A minibinder for a Penicillium CENP-V/GFA domain-containing protein

A proline in a loop of the target, lying against the binder's second and third helices, was the landmark of this site. Nearby were strands bearing isoleucine, threonine and methionine side chains, and loops carrying acidic residues. The target was a CENP-V/GFA domain-containing protein from Penicillium, possibly a single domain of it, and the binder was a helical miniprotein of 94 residues.

Target sequence: MSSKVIRGSCVCEKIHYELTGPPITNIICHCDNCRKVTGSVFMANSMYTKENFKITTGEDILKTYDDKPPGSNNTVHRHFCSNCSSPVYTTSSGTPGSENMLTVTAGTMDLGNEAWKPSVEVFCIRRRAFLHPFDGTDKHEQMPQGLVSD

Starting binder sequence: NKRLDEILKEIKEAGEEFGSSYAMYLIIMLYFALEELDKEKSPKKRKEIAKYLDGQFDYAFKYLKKNDKGTLEDKVNKSLVNKAYDEHLKVISQ

Every structure was computed, and every effect came from comparing predicted interfaces rather than from measurement. Each round mutated the working design, meaning the best variant up to that point, and was judged against it.

In round one, the prediction was that binding would stay flat if Glu36→Asp was applied to the binder. Both acids, on the second helix, hydrogen-bonded to the backbone of target Gly97. Aspartate also lay near the like charge of target Glu99, at no evident net cost. Glu36 stayed.

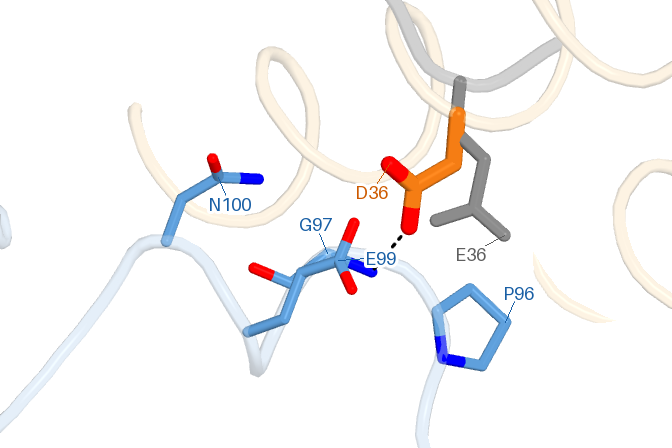
Glu36→Asp beside target Pro96, Gly97 and Glu99, with the old side chain gray, the new one orange and target residues blue. Here and below, any dashes link polar atoms that lie close in one sampled model; the text counts only contacts that most of the models share.

The Gly55→Thr variant of round two looked, as modelled, like neither a better nor a worse binder than the working design. The backbone of this third-helix glycine had hydrogen-bonded to target Gln145, which threonine only grazed. That bond appeared dispensable, but the mutation was not kept.

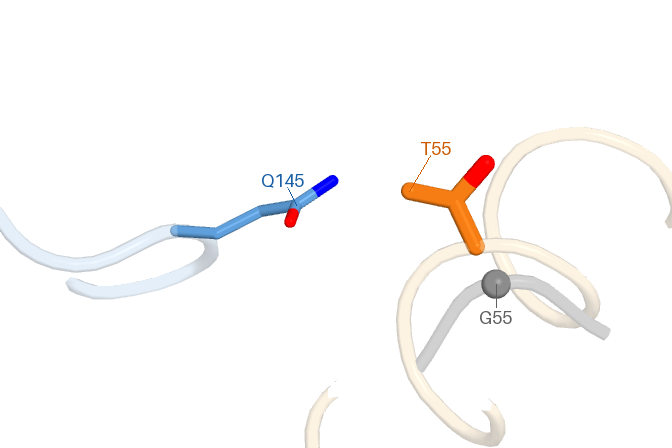
Gly55→Thr beside target Gln145.

As a variant of the working design, Ser20→Lys + Gly55→Tyr in round three was a weaker predicted binder. From a binder loop, Ser20 had rested on target Thr25 and hydrogen-bonded to target Ser119 and the Asn26 backbone. Lysine lay along target Pro23, Ile24 and Thr25 without those bonds, and the new tyrosine found no lasting partner. Binder Ser21 lost its backbone pairing with target Ile24, although binder Tyr22 gained a bond to the target's Gln145 backbone. A long side chain may have unseated the loop, but neither mutation was tested alone. Both were dropped.

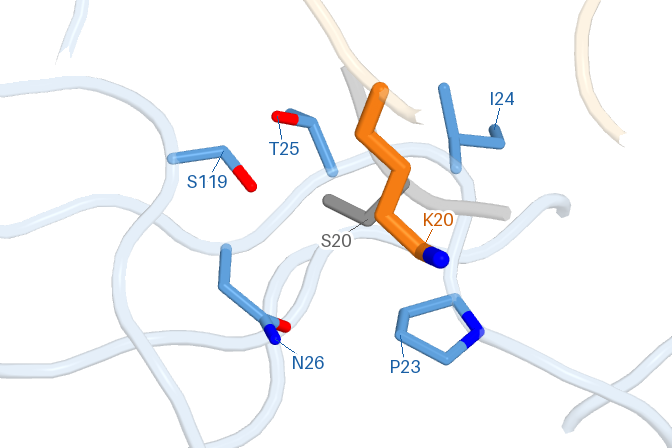
Ser20→Lys among target Pro23, Ile24, Thr25, Asn26 and Ser119.

For Tyr25→Met in round four, the direction of predicted binding was upward. On the second helix, tyrosine had lain against target Thr25, Met47, Gly146 and Leu147 and hydrogen-bonded to the target backbone from Gly146 to Val148. Methionine gave up those bonds but still met Thr25, Met47 and Leu147. A buried hydroxyl must shed its water, and this largely nonpolar patch may not have repaid that cost. Met25 entered the working design.

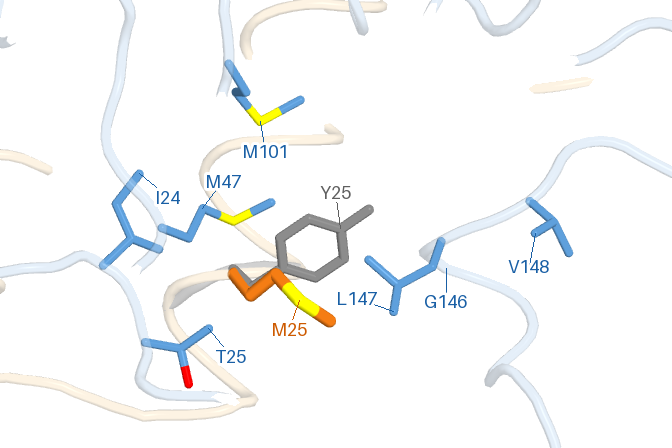
Tyr25→Met among target Thr25, Met47, Gly146, Leu147 and Val148.

With Tyr22→Phe + Tyr52→Glu applied in round five, binding was expected to go down. Phenylalanine preserved the second-helix ring's contacts with target Val120, Asp138, His140 and Pro144. On the third helix, Tyr52 had covered target Thr95, Pro96 and Ser149, whereas glutamate reached only Pro96. Binder Glu16 also left target Pro22. Aromatic rings stack well on proline, so putting a charge at position 52 was the likelier cause, though this was not isolated. Both tyrosines remained.

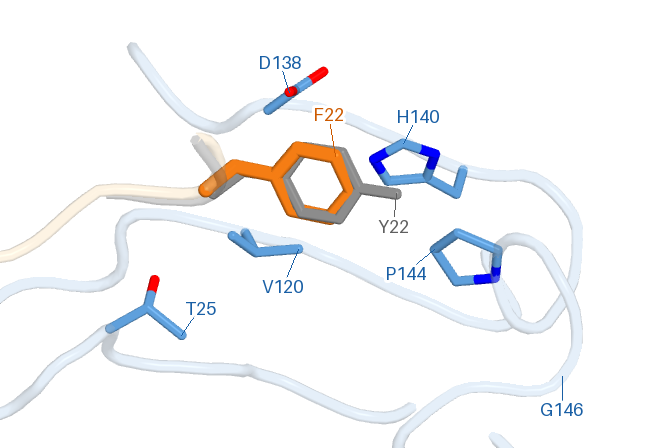
Tyr22→Phe against target Val120, Asp138, His140 and Pro144.

The Phe32→Leu variant of round six looked like a worse binder than the working design in the prediction. The second-helix ring had spanned target Thr49, Gly97, Asn100 and Met101, and leucine held all but Thr49. Since both side chains are nonpolar, reach and shape seemed to matter. Phe32 was retained.

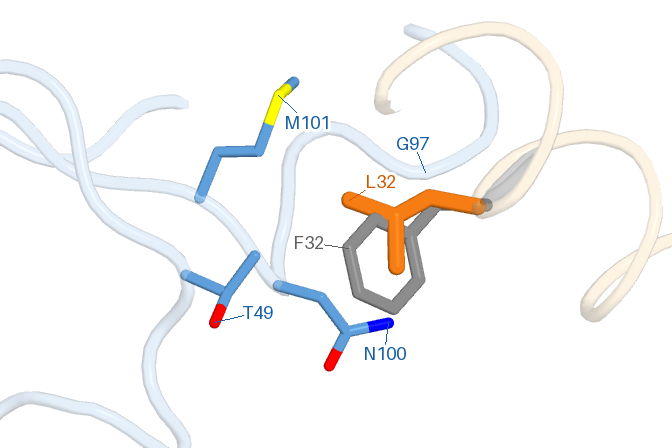
Phe32→Leu against target Thr49, Gly97, Asn100 and Met101.

Round seven's variant, Ile28→Tyr, was computed to be a stronger binder of the target. Isoleucine, a helical turn from binder Phe32, had touched only target Ile24. Tyrosine kept that contact and extended to target Thr49, so the larger side chain probably helped by covering more of the strand surface. Tyr28 was carried forward.

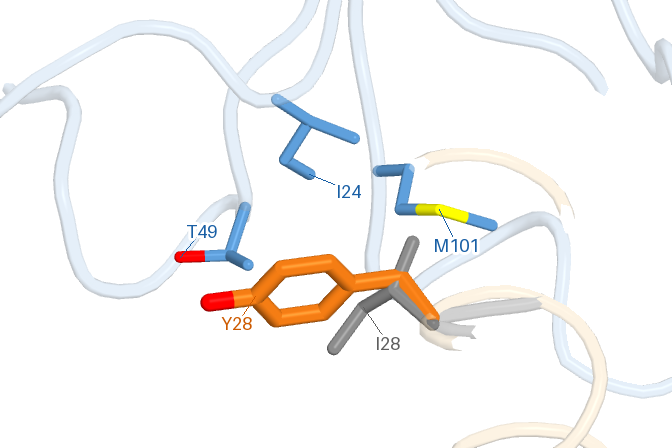
Ile28→Tyr beside target Ile24, Thr49 and Met101.

For Ala33→Lys in round eight, predicted binding pointed steeply downward. Both side chains met target Pro96 from the second helix, but with lysine, binder Phe32 and Glu36 lost their hold on target Gly97, and binder Ile49 came off Pro96. New contacts from binder Tyr28, Met29 and Tyr52 to target Met101, Gly97 and Asp150, respectively, did not compensate. A long, charged chain apparently displaced the proline loop where a methyl group had fitted. Ala33 stayed.

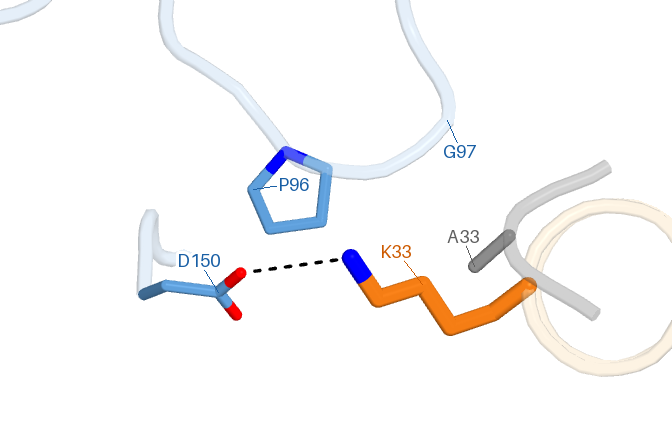
Ala33→Lys near target Pro96, Gly97 and Asp150.

When Glu16→Tyr + Met25→Phe was applied in round nine, binding was predicted to stay level. On the first helix, tyrosine kept glutamate's contact with target Pro22, added target Gly21 and hydrogen-bonded to target Ser3. Phenylalanine, like methionine, met target Met47, Gly146 and Leu147, but it lost target Thr25. The mutations may each have been neutral or may have cancelled, and neither was adopted.

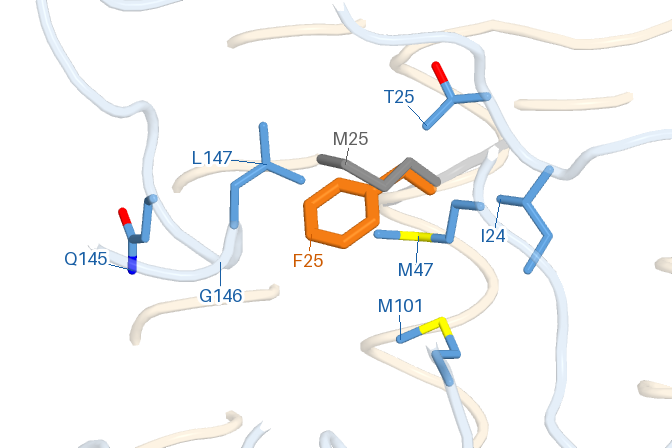
Met25→Phe among target Thr25, Met47, Gly146 and Leu147.

The Leu8→Tyr + Gly15→Asn variant of round ten looked, as modelled, like a better binder than the working design. On the first helix, leucine had made no consistent contact and glycine had merely brushed target Pro22. Tyr8 now leaned on target Glu51 and hydrogen-bonded to it, while Asn15 bonded to the backbone of target Pro23. Binder Met24 also settled against target Ile24. Hydrogen-bond donors suit both a carboxylate and a backbone carbonyl, so either mutation could have supplied the gain. Both were kept.

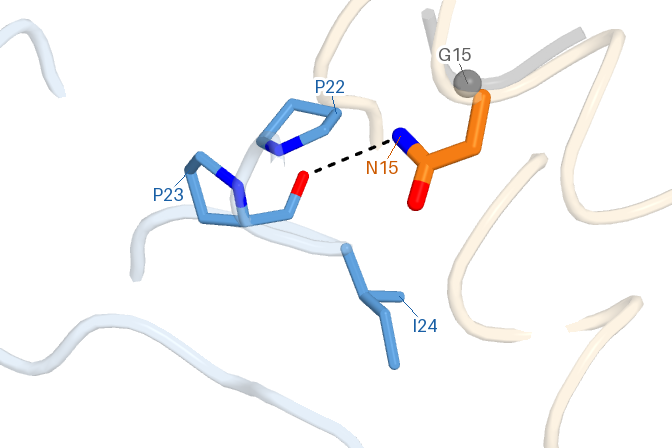
Gly15→Asn beside target Pro22, Pro23 and Ile24.

As a variant of the working design, Gln56→Met in round eleven was predicted to be about as effective a binder. Glutamine had rested on target Gln145 from the third helix, and methionine reached target Gly146 as well. The extra touch on this loop seemed to add little, and Gln56 remained.

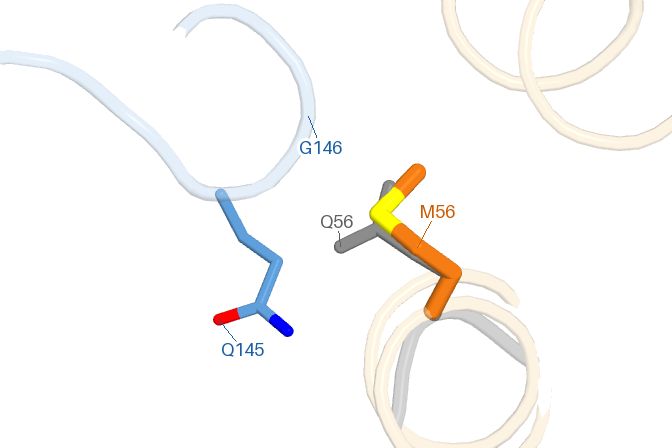
Gln56→Met beside target Gln145 and Gly146.

For Met29→Asn in round twelve, computed binding moved in neither direction. On the second helix, methionine had bridged target Met101, Gly146 and Leu147. Asparagine touched only Gly146 but hydrogen-bonded to its backbone, perhaps making up for the lost nonpolar contact. The working design kept Met29.

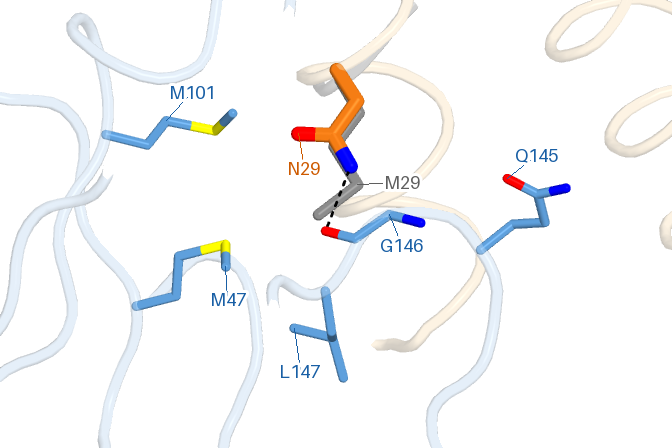
Met29→Asn among target Met101, Gly146 and Leu147.

With Ser21→Ile + Phe32→Asn applied in round thirteen, binding was expected to fall sharply. Isoleucine preserved the binder loop's backbone bonds to target Ile24 and Thr25. Asparagine stayed against target Gly97 and Asn100, hydrogen-bonding to the latter, but let go of target Thr49 and Met101. Binder Lys12 lost its salt bridge to target Glu51. Binder Ser20 bonded to target Ser119 through its backbone instead of its side chain and gained a bond to the target's Pro23 backbone. Loss of the ring plausibly contributed, as in round six, though its share could not be separated. The pair was discarded.

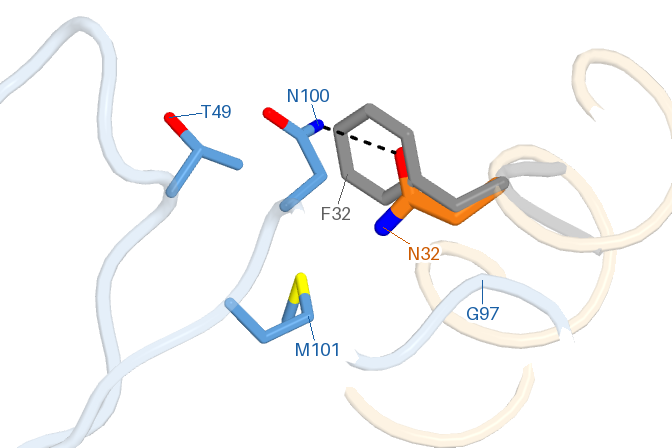
Phe32→Asn against target Thr49, Gly97, Asn100 and Met101.

The Ile49→Val variant of round fourteen looked no better and no worse than the working design in predicted binding. Both residues reached target Pro96 from the third helix, suggesting that the smaller branched side chain sufficed. Ile49 was left in place.

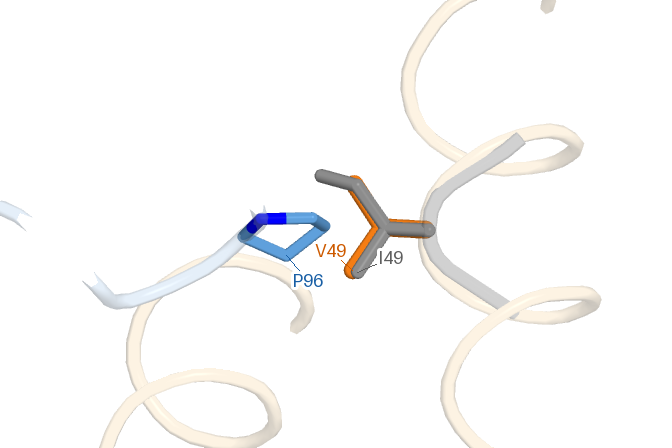
Ile49→Val against target Pro96.

Round fifteen's variant, Phe32→Val, was modelled as a weaker binder of the target. Valine kept target Gly97 and Met101 but fell short of Thr49 and Asn100. Binder Met29 slipped from target Leu147 and binder Tyr52 from target Thr95, while binder Gly55 gained a backbone bond to target Gln145. Like leucine and asparagine, valine apparently could not span the surface that the ring covered. Phe32 stayed.

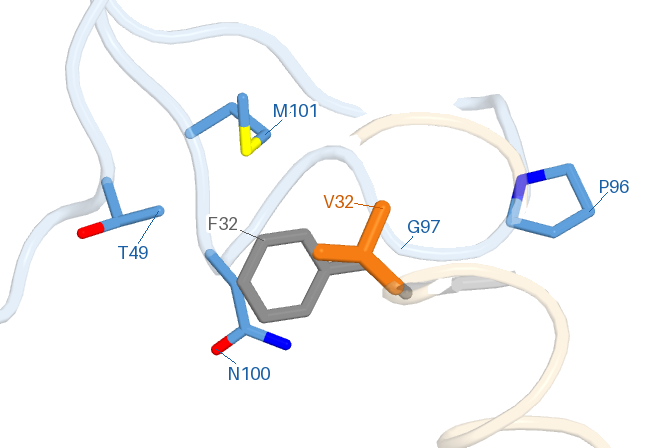
Phe32→Val near target Thr49, Gly97, Asn100 and Met101.

For Glu36→Asn + Tyr63→Arg in round sixteen, predicted binding showed no clear shift. Asparagine exchanged glutamate's contacts with target Pro96 and Gly97 for a hydrogen bond to target Glu99. On the third helix, arginine replaced tyrosine's packing and hydrogen bond at target Asp138 with a salt bridge, and binder Asn67 also bonded to that aspartate. One polar arrangement seemed about as good as the other, and neither mutation was kept.

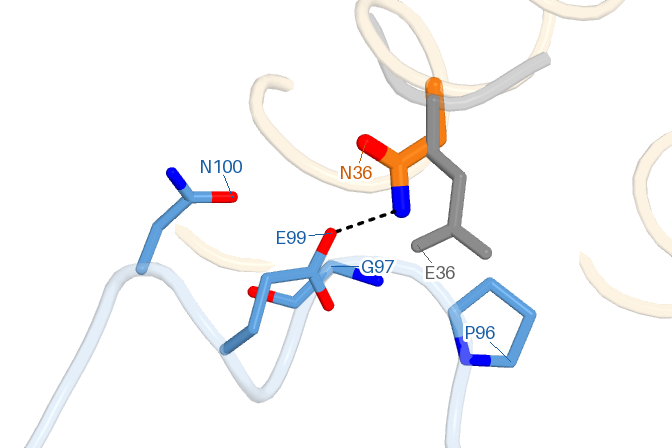
Glu36→Asn beside target Pro96, Gly97 and Glu99.

The best design overall was that of round ten, carrying Leu8→Tyr + Gly15→Asn + Tyr25→Met + Ile28→Tyr. It was predicted to bind far better than the start, and its interface was modelled with confidence.

Final binder sequence: NKRLDEIYKEIKEANEEFGSSYAMMLIYMLYFALEELDKEKSPKKRKEIAKYLDGQFDYAFKYLKKNDKGTLEDKVNKSLVNKAYDEHLKVISQ

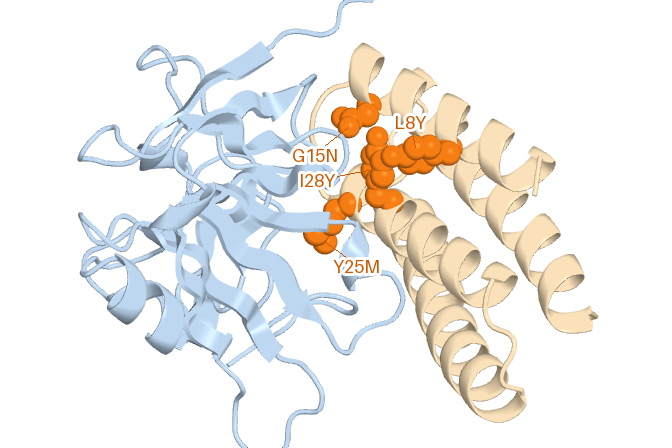
The whole final complex, with the target pale blue, the binder pale orange and the side chains that differ from the start as orange spheres.

The predictions favored a largely nonpolar second helix on the binder, with methionine at 25 against target Met47 and Leu147, and tyrosine at 28 and phenylalanine at 32 reaching target Thr49. Around target Pro96 they favored a small residue at binder position 33, a branched nonpolar one at 49 and probably a ring at 52. Toward the edge, they favored binder Tyr8 and Asn15, tested only together, as hydrogen-bond partners for target Glu51 and Pro23, and probably a small polar residue at binder position 20.

Binder positions 29, 36, 55 and 56 each accepted a substitution with little predicted effect, and a new hydrogen bond was no guarantee of a gain. The predictions argued against smaller side chains at 32, against the paired mutations that put charge at 20 or 52, and strongly against lysine at 33, beside the target's proline.